Mutations in a minibinder designed against ribosome maturation factor RimM

Target, RimM from Nitrospirota: MGSGKSSRPRSPQRRRRPKRPRRAQRARSSRHHMATLDQAELVTIGRIERSFGVRGEARVRSLTDVPGRFESLGQVTIVGPAGKTLDTRVTHVRPGGPTWIMGFEAFATPEQVAEFRGAFIQVPRGDSPALPADQYYQCDLIGMVVQDEAGTVLGCLEEVVSMSGNQNFLVRQDGKEMLIPAAKQVVVAVDVVGRVMTVRLPEGFGDL

Starting design, 73 residues: SRERLERILYENYRHLIRPLLRTGDPRKIRDYFQFMYLLGGFEPTEETKAKLRKYGVTEEEIRQMVEAWEAMQ

A model of the two together, with the target as the first chain:
Amino acid sequence: MGSGKSSRPRSPQRRRRPKRPRRAQRARSSRHHMATLDQAELVTIGRIERSFGVRGEARVRSLTDVPGRFESLGQVTIVGPAGKTLDTRVTHVRPGGPTWIMGFEAFATPEQVAEFRGAFIQVPRGDSPALPADQYYQCDLIGMVVQDEAGTVLGCLEEVVSMSGNQNFLVRQDGKEMLIPAAKQVVVAVDVVGRVMTVRLPEGFGDL
Amino acid sequence: SRERLERILYENYRHLIRPLLRTGDPRKIRDYFQFMYLLGGFEPTEETKAKLRKYGVTEEEIRQMVEAWEAMQ
Repeated sequence: MGSGKSSRPRSPQRRRRPKRPRRAQRARSSRHHMATLDQAELVTIGRIERSFGVRGEARVRSLTDVPGRFESLGQVTIVGPAGKTLDTRVTHVRPGGPTWIMGFEAFATPEQVAEFRGAFIQVPRGDSPALPADQYYQCDLIGMVVQDEAGTVLGCLEEVVSMSGNQNFLVRQDGKEMLIPAAKQVVVAVDVVGRVMTVRLPEGFGDL
Repeated sequence: SRERLERILYENYRHLIRPLLRTGDPRKIRDYFQFMYLLGGFEPTEETKAKLRKYGVTEEEIRQMVEAWEAMQ
């Protein structure tokens, strides 16, 4: 019975796991910032493409840019067609060319994996591995006030986007938009508690 | 969308490039091109140059940008 799907409870009620993965796990929840109930939310890190071998391994395509994410996995939620969900532990992970080859406690046969073809692999937002000192998850950055080194406010960080393989911050103030590189040479300080990001811009850039 | 982001990128460059070139300051020009490189919006391909022209960057400005980019390599 898949209908017990948890229309996403509004509050991050650890008591229930959302059963509607796509809608619940999209960057849209970050866009709703606003709620910032992120410790109860699941984020998608990969997708099962097909079974591999005969012992219930799967080929998984990464949907995340977090370094070391797959090598450090423990418990995951697998969300398949029609909201079918399964909580399980990842038993092993190894590179398989363009994908990962992953084993799971819940899968012992290719047929079990096949039931979840196309399924998303999700982890709690707060269950992410610690990042090196100057790296951050997108969900922690969205909503920050972005200012230059002189303290002039440039706007609110609304999206992290990729342009030609480089990540950029889309910052908006009063209907005006600007792109700022998500790079160490530009991002001088990130105060996650204070919700302020300080950037260094070429002269004149902040006047846009 | 992708087109929207590209428009924002090129309009930001256009507003900065003319004042920057008027200064003649090599450091400011280099800082601008490093910033453009980090944005991922400038490698001097024919496609990139065509986009710059579409948003009103002149041939002289494009040539100076390419020279500065080459000096950074």

The site on RimM combines strand residues, chiefly V161, M163, N166, N168 and E177 to P181, with loop residues including V186 and L201 to F205. It is largely hydrophobic, with acidic residues at E177 and E203. The binder meets it with helix 1 (R4 to L16 at the interface) and helix 2 (K28 to L39). All structures and binding effects here are computed, not measured. Each candidate is built from the working design, the best so far, and compared with it.

Candidate 1. I8F, in helix 1, is computed to be negative for binding. Binder I8 rests against target E177, M178 and L179, whereas the F8 variant cannot be placed reliably on the target. An aromatic ring may be too bulky this close to the strand.

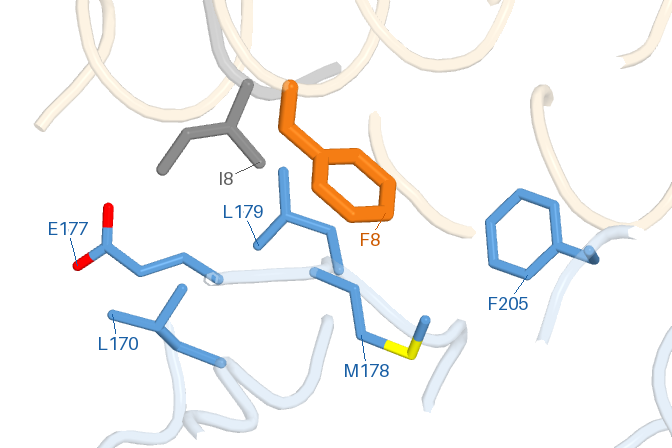
I8F is overlaid on the earlier pose near target E177, M178 and L179, with the old side chain gray, the new one orange and target residues blue. Dashes in these pictures mark polar contacts in a single prediction; the discussion ignores those that don't recur across predictions.

Candidate 2. With L39W, in helix 2, predicted binding is weaker than that of the working design. Binder L39 touches target L179, I180 and P181, and its backbone hydrogen-bonds to N168. The variant's position on the target is uncertain, suggesting that tryptophan overfills a space suited to leucine.

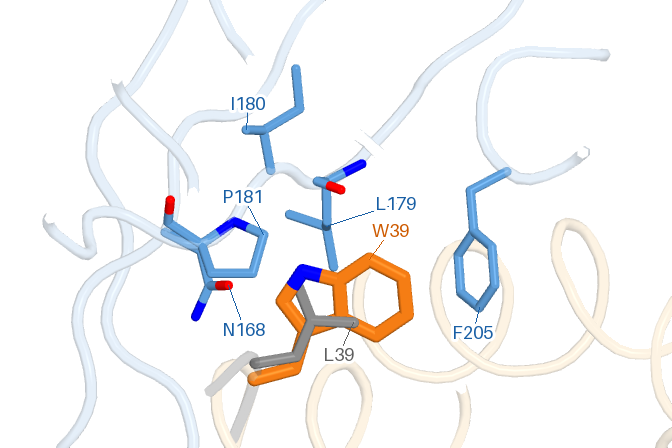
L39W is shown with target N168, L179, I180, P181 and F205.

Candidate 3. In the K28Y variant, the binder's modelled hold on the target is much weaker. K28, in helix 2, forms a salt bridge with target E203, which neutral tyrosine cannot replace. No dependable complex emerges, so this charge pair may help anchor the helix. The starting design remains the working design.

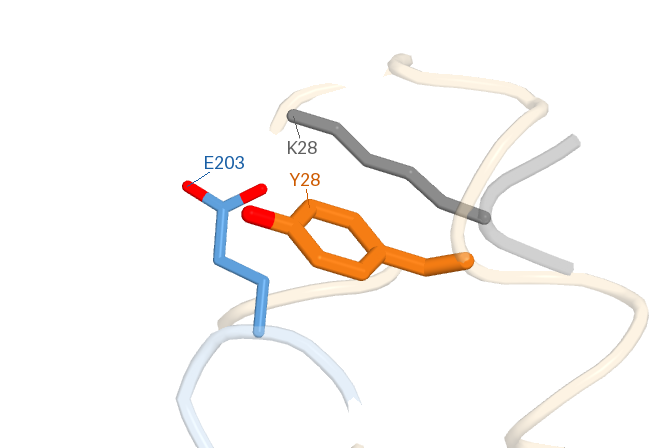
K28Y is overlaid on the earlier pose beside target E203.

Candidate 4. Carrying Y37R, in helix 2, the binder is predicted to bind far better. Both residues contact the target only through a backbone hydrogen bond to N166, so local contacts do not explain the gain. Elsewhere, binder R7 gains a salt bridge with target E177, binder N12 hydrogen-bonds to the L179 backbone, and binder L16 reaches P202, while binder L39 loses I180. The effect may be indirect, through how the helices sit. Y37R enters the working design.

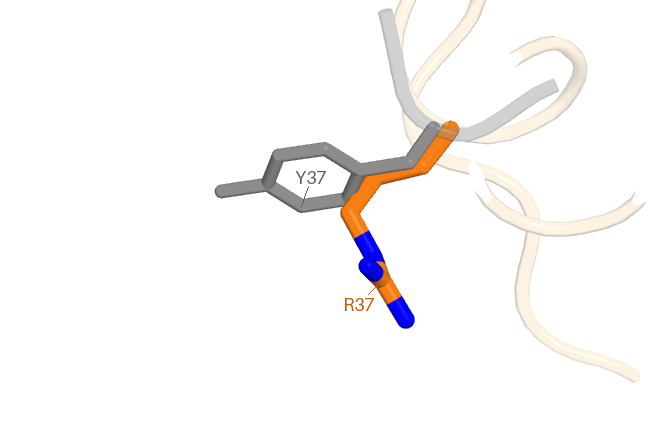
Y37R is shown with no target residue close enough to be drawn.

Candidate 5. L16N, in helix 1, is expected to reduce affinity sharply. Binder L16 lies against target P202 and F205, and asparagine keeps only F205. Binder N12, Y32 and R37 also lose hydrogen bonds, although Y32 and L39 gain packing contacts. A polar amide probably suits this hydrophobic patch poorly.

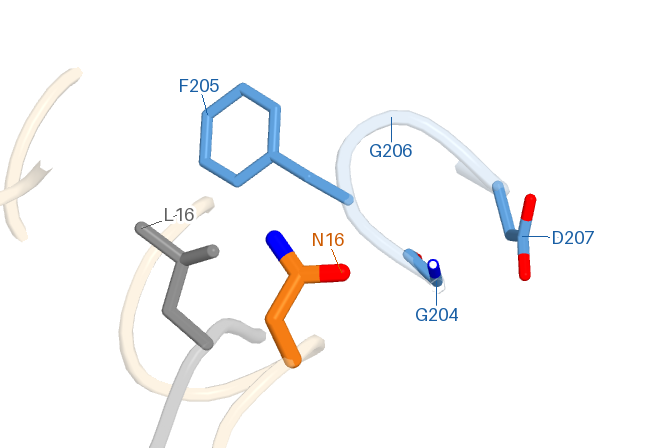
L16N is shown near target G204 to D207, with the old binder overlaid on the new pose.

Candidate 6. R7M, in helix 1, has a neutral influence on predicted binding. Methionine gives up the salt bridge with target E177 and finds no lasting contact in its place. That bridge therefore appears dispensable, and is unlikely to account for the gain from Y37R. The working design keeps R7.

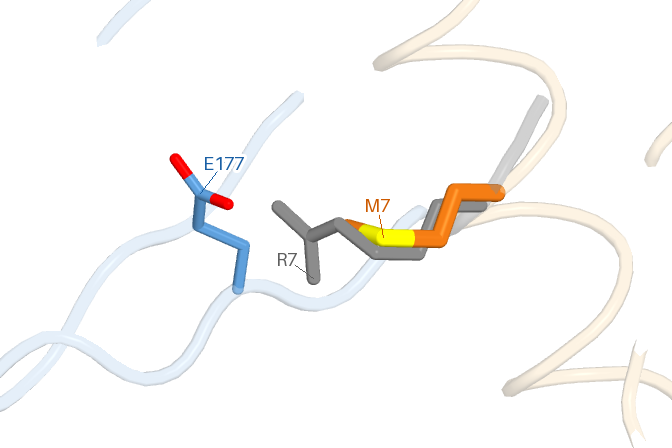
R7M is shown beside target E177.

Candidate 7. R4N, N12W and L16Y, all in helix 1, are together computed to be strongly negative for binding. In the working design, R4 pairs with target E177, N12 hydrogen-bonds to the L179 backbone and touches F205, and L16 contacts P202 and F205. The variant has no trustworthy placement. Losing a charge and crowding two large rings near F205 could both contribute, but the effects cannot be separated.

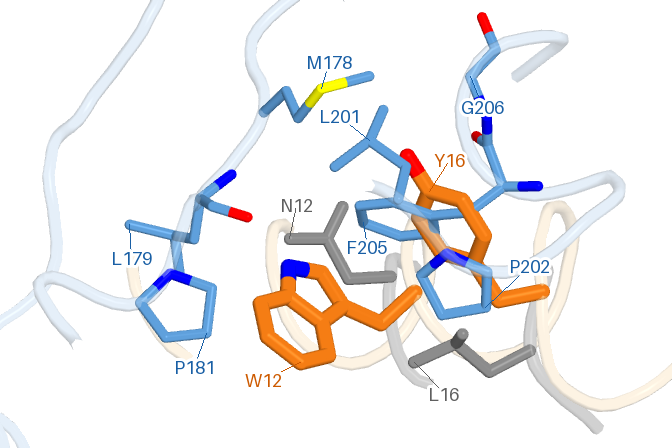
N12W and L16Y are overlaid on the earlier pose near target M178, L179, P202 and F205.

Candidate 8. With E11L in helix 1 and Q34I and F35Y in helix 2, predicted binding is stronger. Positions 11 and 34 make no persistent target contact before or after. Binder Y35 keeps the phenylalanine's contacts with target P181, V186, L201, P202 and F205, and adds a hydrogen bond to the L179 backbone. Smaller contacts shift elsewhere, including the loss of binder L16's contact with P202. A hydroxyl finding a backbone partner beside a hydrophobic pocket is a plausible benefit, but no candidate isolates it. All three mutations are carried forward.

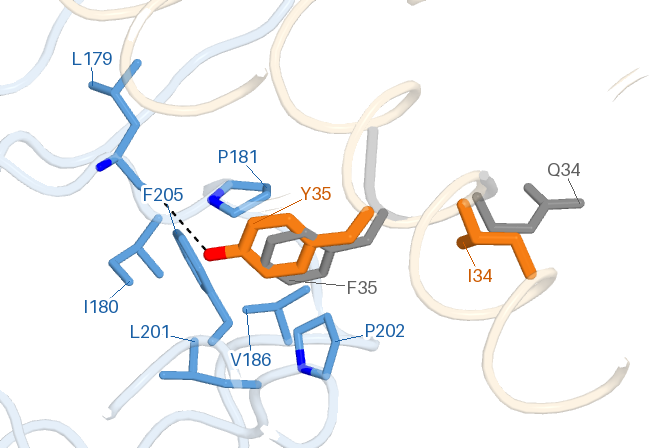
F35Y and Q34I are shown with target L179, P181, V186, L201, P202 and F205.

Candidate 9. In the Y32W variant, the modelled hold on the target is weaker. Either ring at this helix 2 position touches target P202 and hydrogen-bonds to the E203 backbone. However, binder R4 loses a salt bridge with E159 and binder N12 loses packing against M178 and L179, while R37 regains its backbone bond to N166. The larger ring may displace helix 1 slightly. Y32 stays.

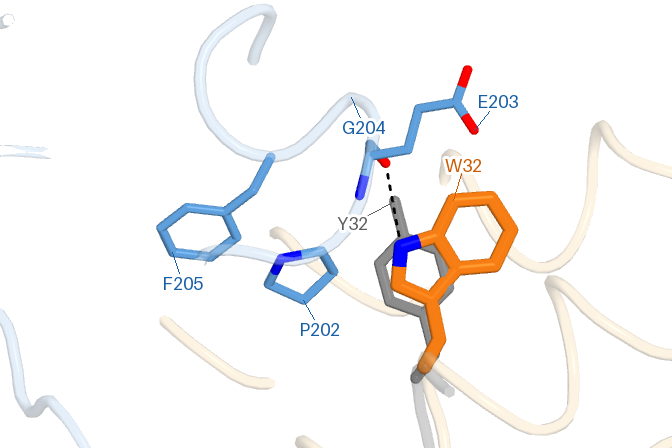
Y32W is shown with target P202 to F205.

Candidate 10. Carrying N12E, Y35F and L39I, the binder is predicted to bind far worse. Binder N12 had hydrogen-bonded to the backbone of target E177 and L179, Y35 to that of L179, and L39 had rested against L179 and P181. The variant yields no reliable arrangement. Glutamate cannot donate hydrogen bonds as asparagine does, phenylalanine lacks the hydroxyl, and isoleucine branches closer to the backbone. Earlier designs tolerated F35, which casts more suspicion on the other two mutations without singling out either.

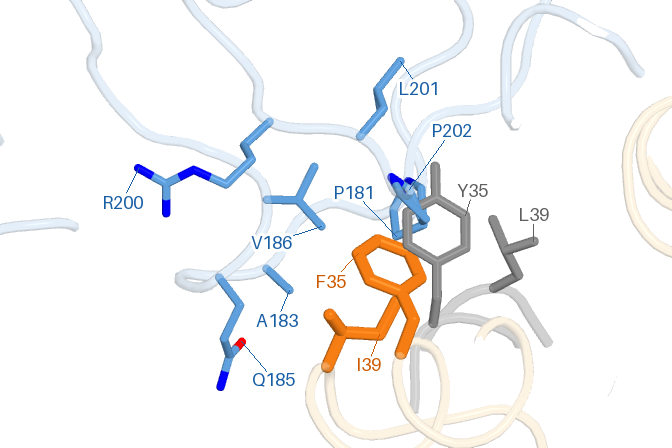
Y35F and L39I are shown with target P181, A183, Q185, V186, L201 and P202.

Candidate 11. P19L, in helix 1, is expected to enhance affinity. Proline makes no consistent target contact, whereas leucine reaches G204 and F205. Binder N12 also regains contact with F205, and binder L38 forms a backbone hydrogen bond to N166. Fuller hydrophobic cover of the F205 loop is the likely benefit, and removing a proline may also steady the helix. P19L joins the working design.

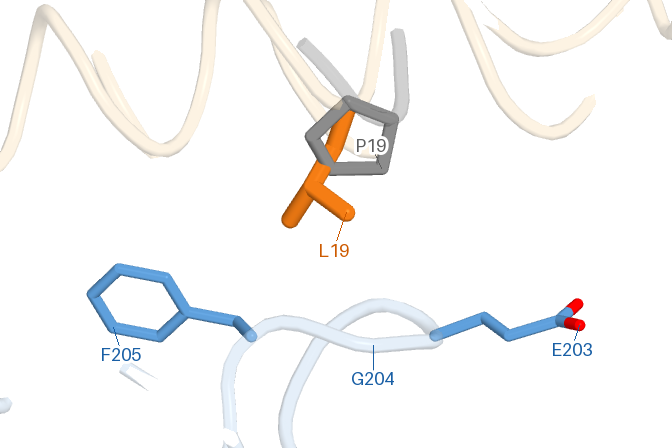
P19L is shown with target E203, G204 and F205.

Candidate 12. L5I, in helix 1, has no appreciable influence on predicted binding. Both isomers lie against target V161 and M163, so this patch seems indifferent to where the side chain branches. L5 is retained.

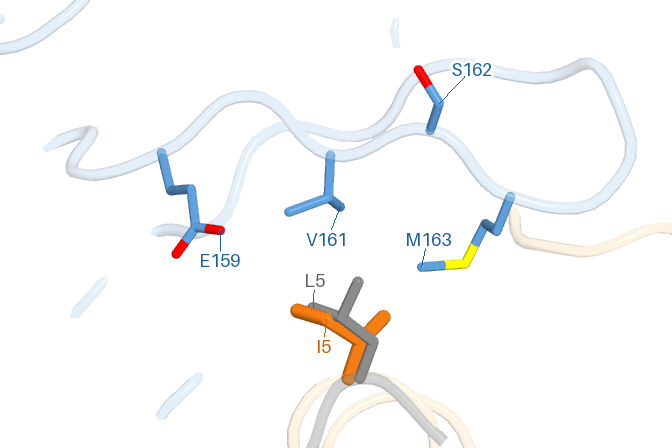
L5I is shown with target E159, V161, S162 and M163.

Candidate 13. L9A, in helix 1, is computed to be flat for binding. Leucine touches target M163 and L179, and alanine keeps only M163. The lost contact appears to matter little, perhaps because several other binder residues cover L179. The working design keeps L9.

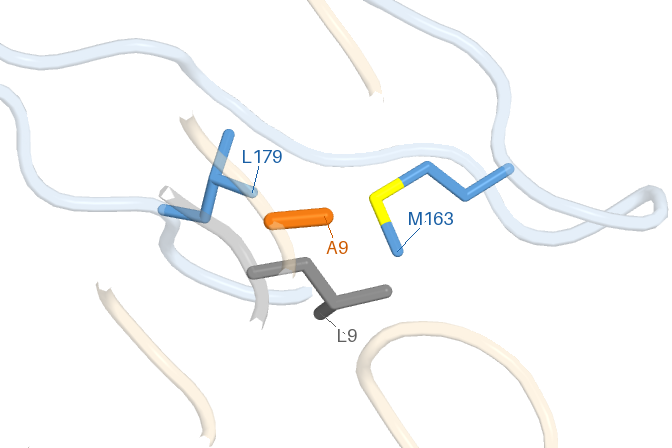
L9A is shown with target M163 and L179.

Candidate 14. With L16R, in helix 1, predicted binding is much weaker. Arginine still touches target F205, and binder R4 gains a salt bridge with E177. Binder N12, however, loses its hydrogen bond to the E177 backbone and its packing against M178 and L179. As with L16N, a polar group here seems to unsettle the neighbouring contacts of N12. L16 stays.

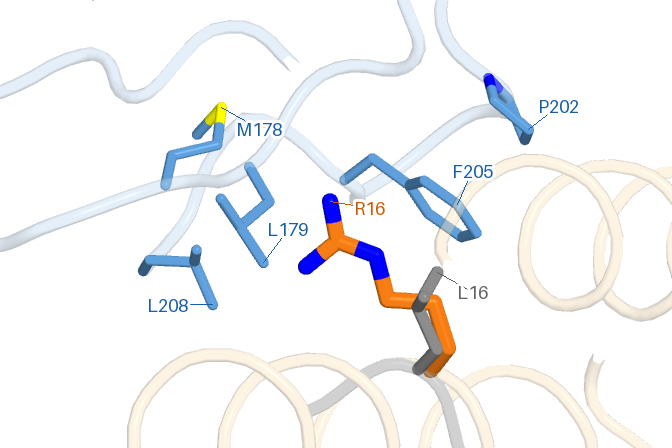
L16R is shown with target M178, L179, P202, F205 and L208.

Candidate 15. In the variant combining L9I, L38A and L39F, the modelled hold on the target is far weaker. Binder I9 keeps the leucine's contacts. A38 still touches target P181 but loses Q185 and the backbone bond to N166, while F39 keeps its contacts and adds F205. Some peripheral contacts appear, but binder R4, L5 and I8 lose E159, V161 and L170, respectively. Since position 9 tolerates alanine, the two helix 2 mutations are the likelier causes, although neither is tested alone. None is kept.

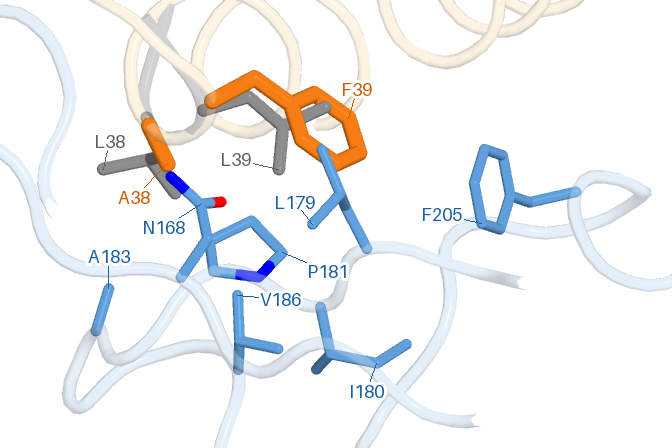
L38A and L39F are shown with target N168, L179, P181, V186 and F205.

The best design overall is candidate 11, which carries E11L, P19L, Q34I, F35Y and Y37R. Its interface is modelled with confidence, and it is predicted to bind far better than the starting design.

Final design: SRERLERILYLNYRHLIRLLLRTGDPRKIRDYFIYMRLLGGFEPTEETKAKLRKYGVTEEEIRQMVEAWEAMQ

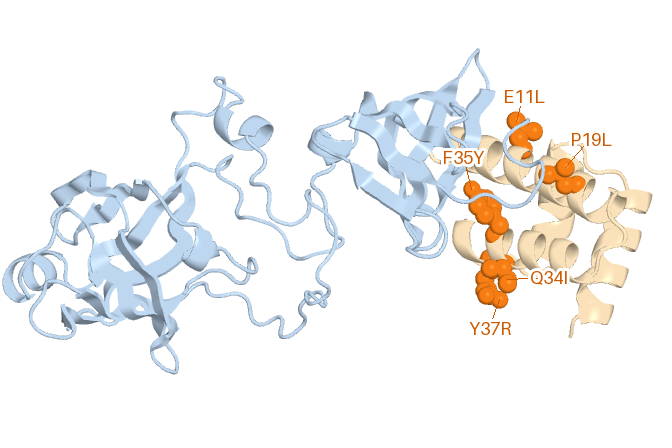
The whole final complex is shown with the target pale blue, the binder pale orange and side chains that differ from the start as orange spheres.

The predictions favor a binder that covers the target's hydrophobic surface from L179 and P181 to F205 with closely fitting side chains. Binder Y35 sits at the centre, with L38 and L39 beside P181 and I8 against the strand. Leucines at 16 and 19 suit the F205 loop, and tyrosine is preferred to tryptophan at 32. The favored polar contacts are hydrogen bonds from binder N12 and Y35 to the target backbone and a salt bridge from binder K28 to target E203. Arginine is strongly favored over tyrosine at 37, for reasons the contacts leave unclear.

Binder positions 5, 7 and 9 tolerate the single mutations tried. The predictions disfavor large aromatic rings at 8 and 39, polar or charged side chains at 16, and tyrosine in place of the positive charge at 28. Replacing N12 also looks risky, although it is tested only alongside other mutations.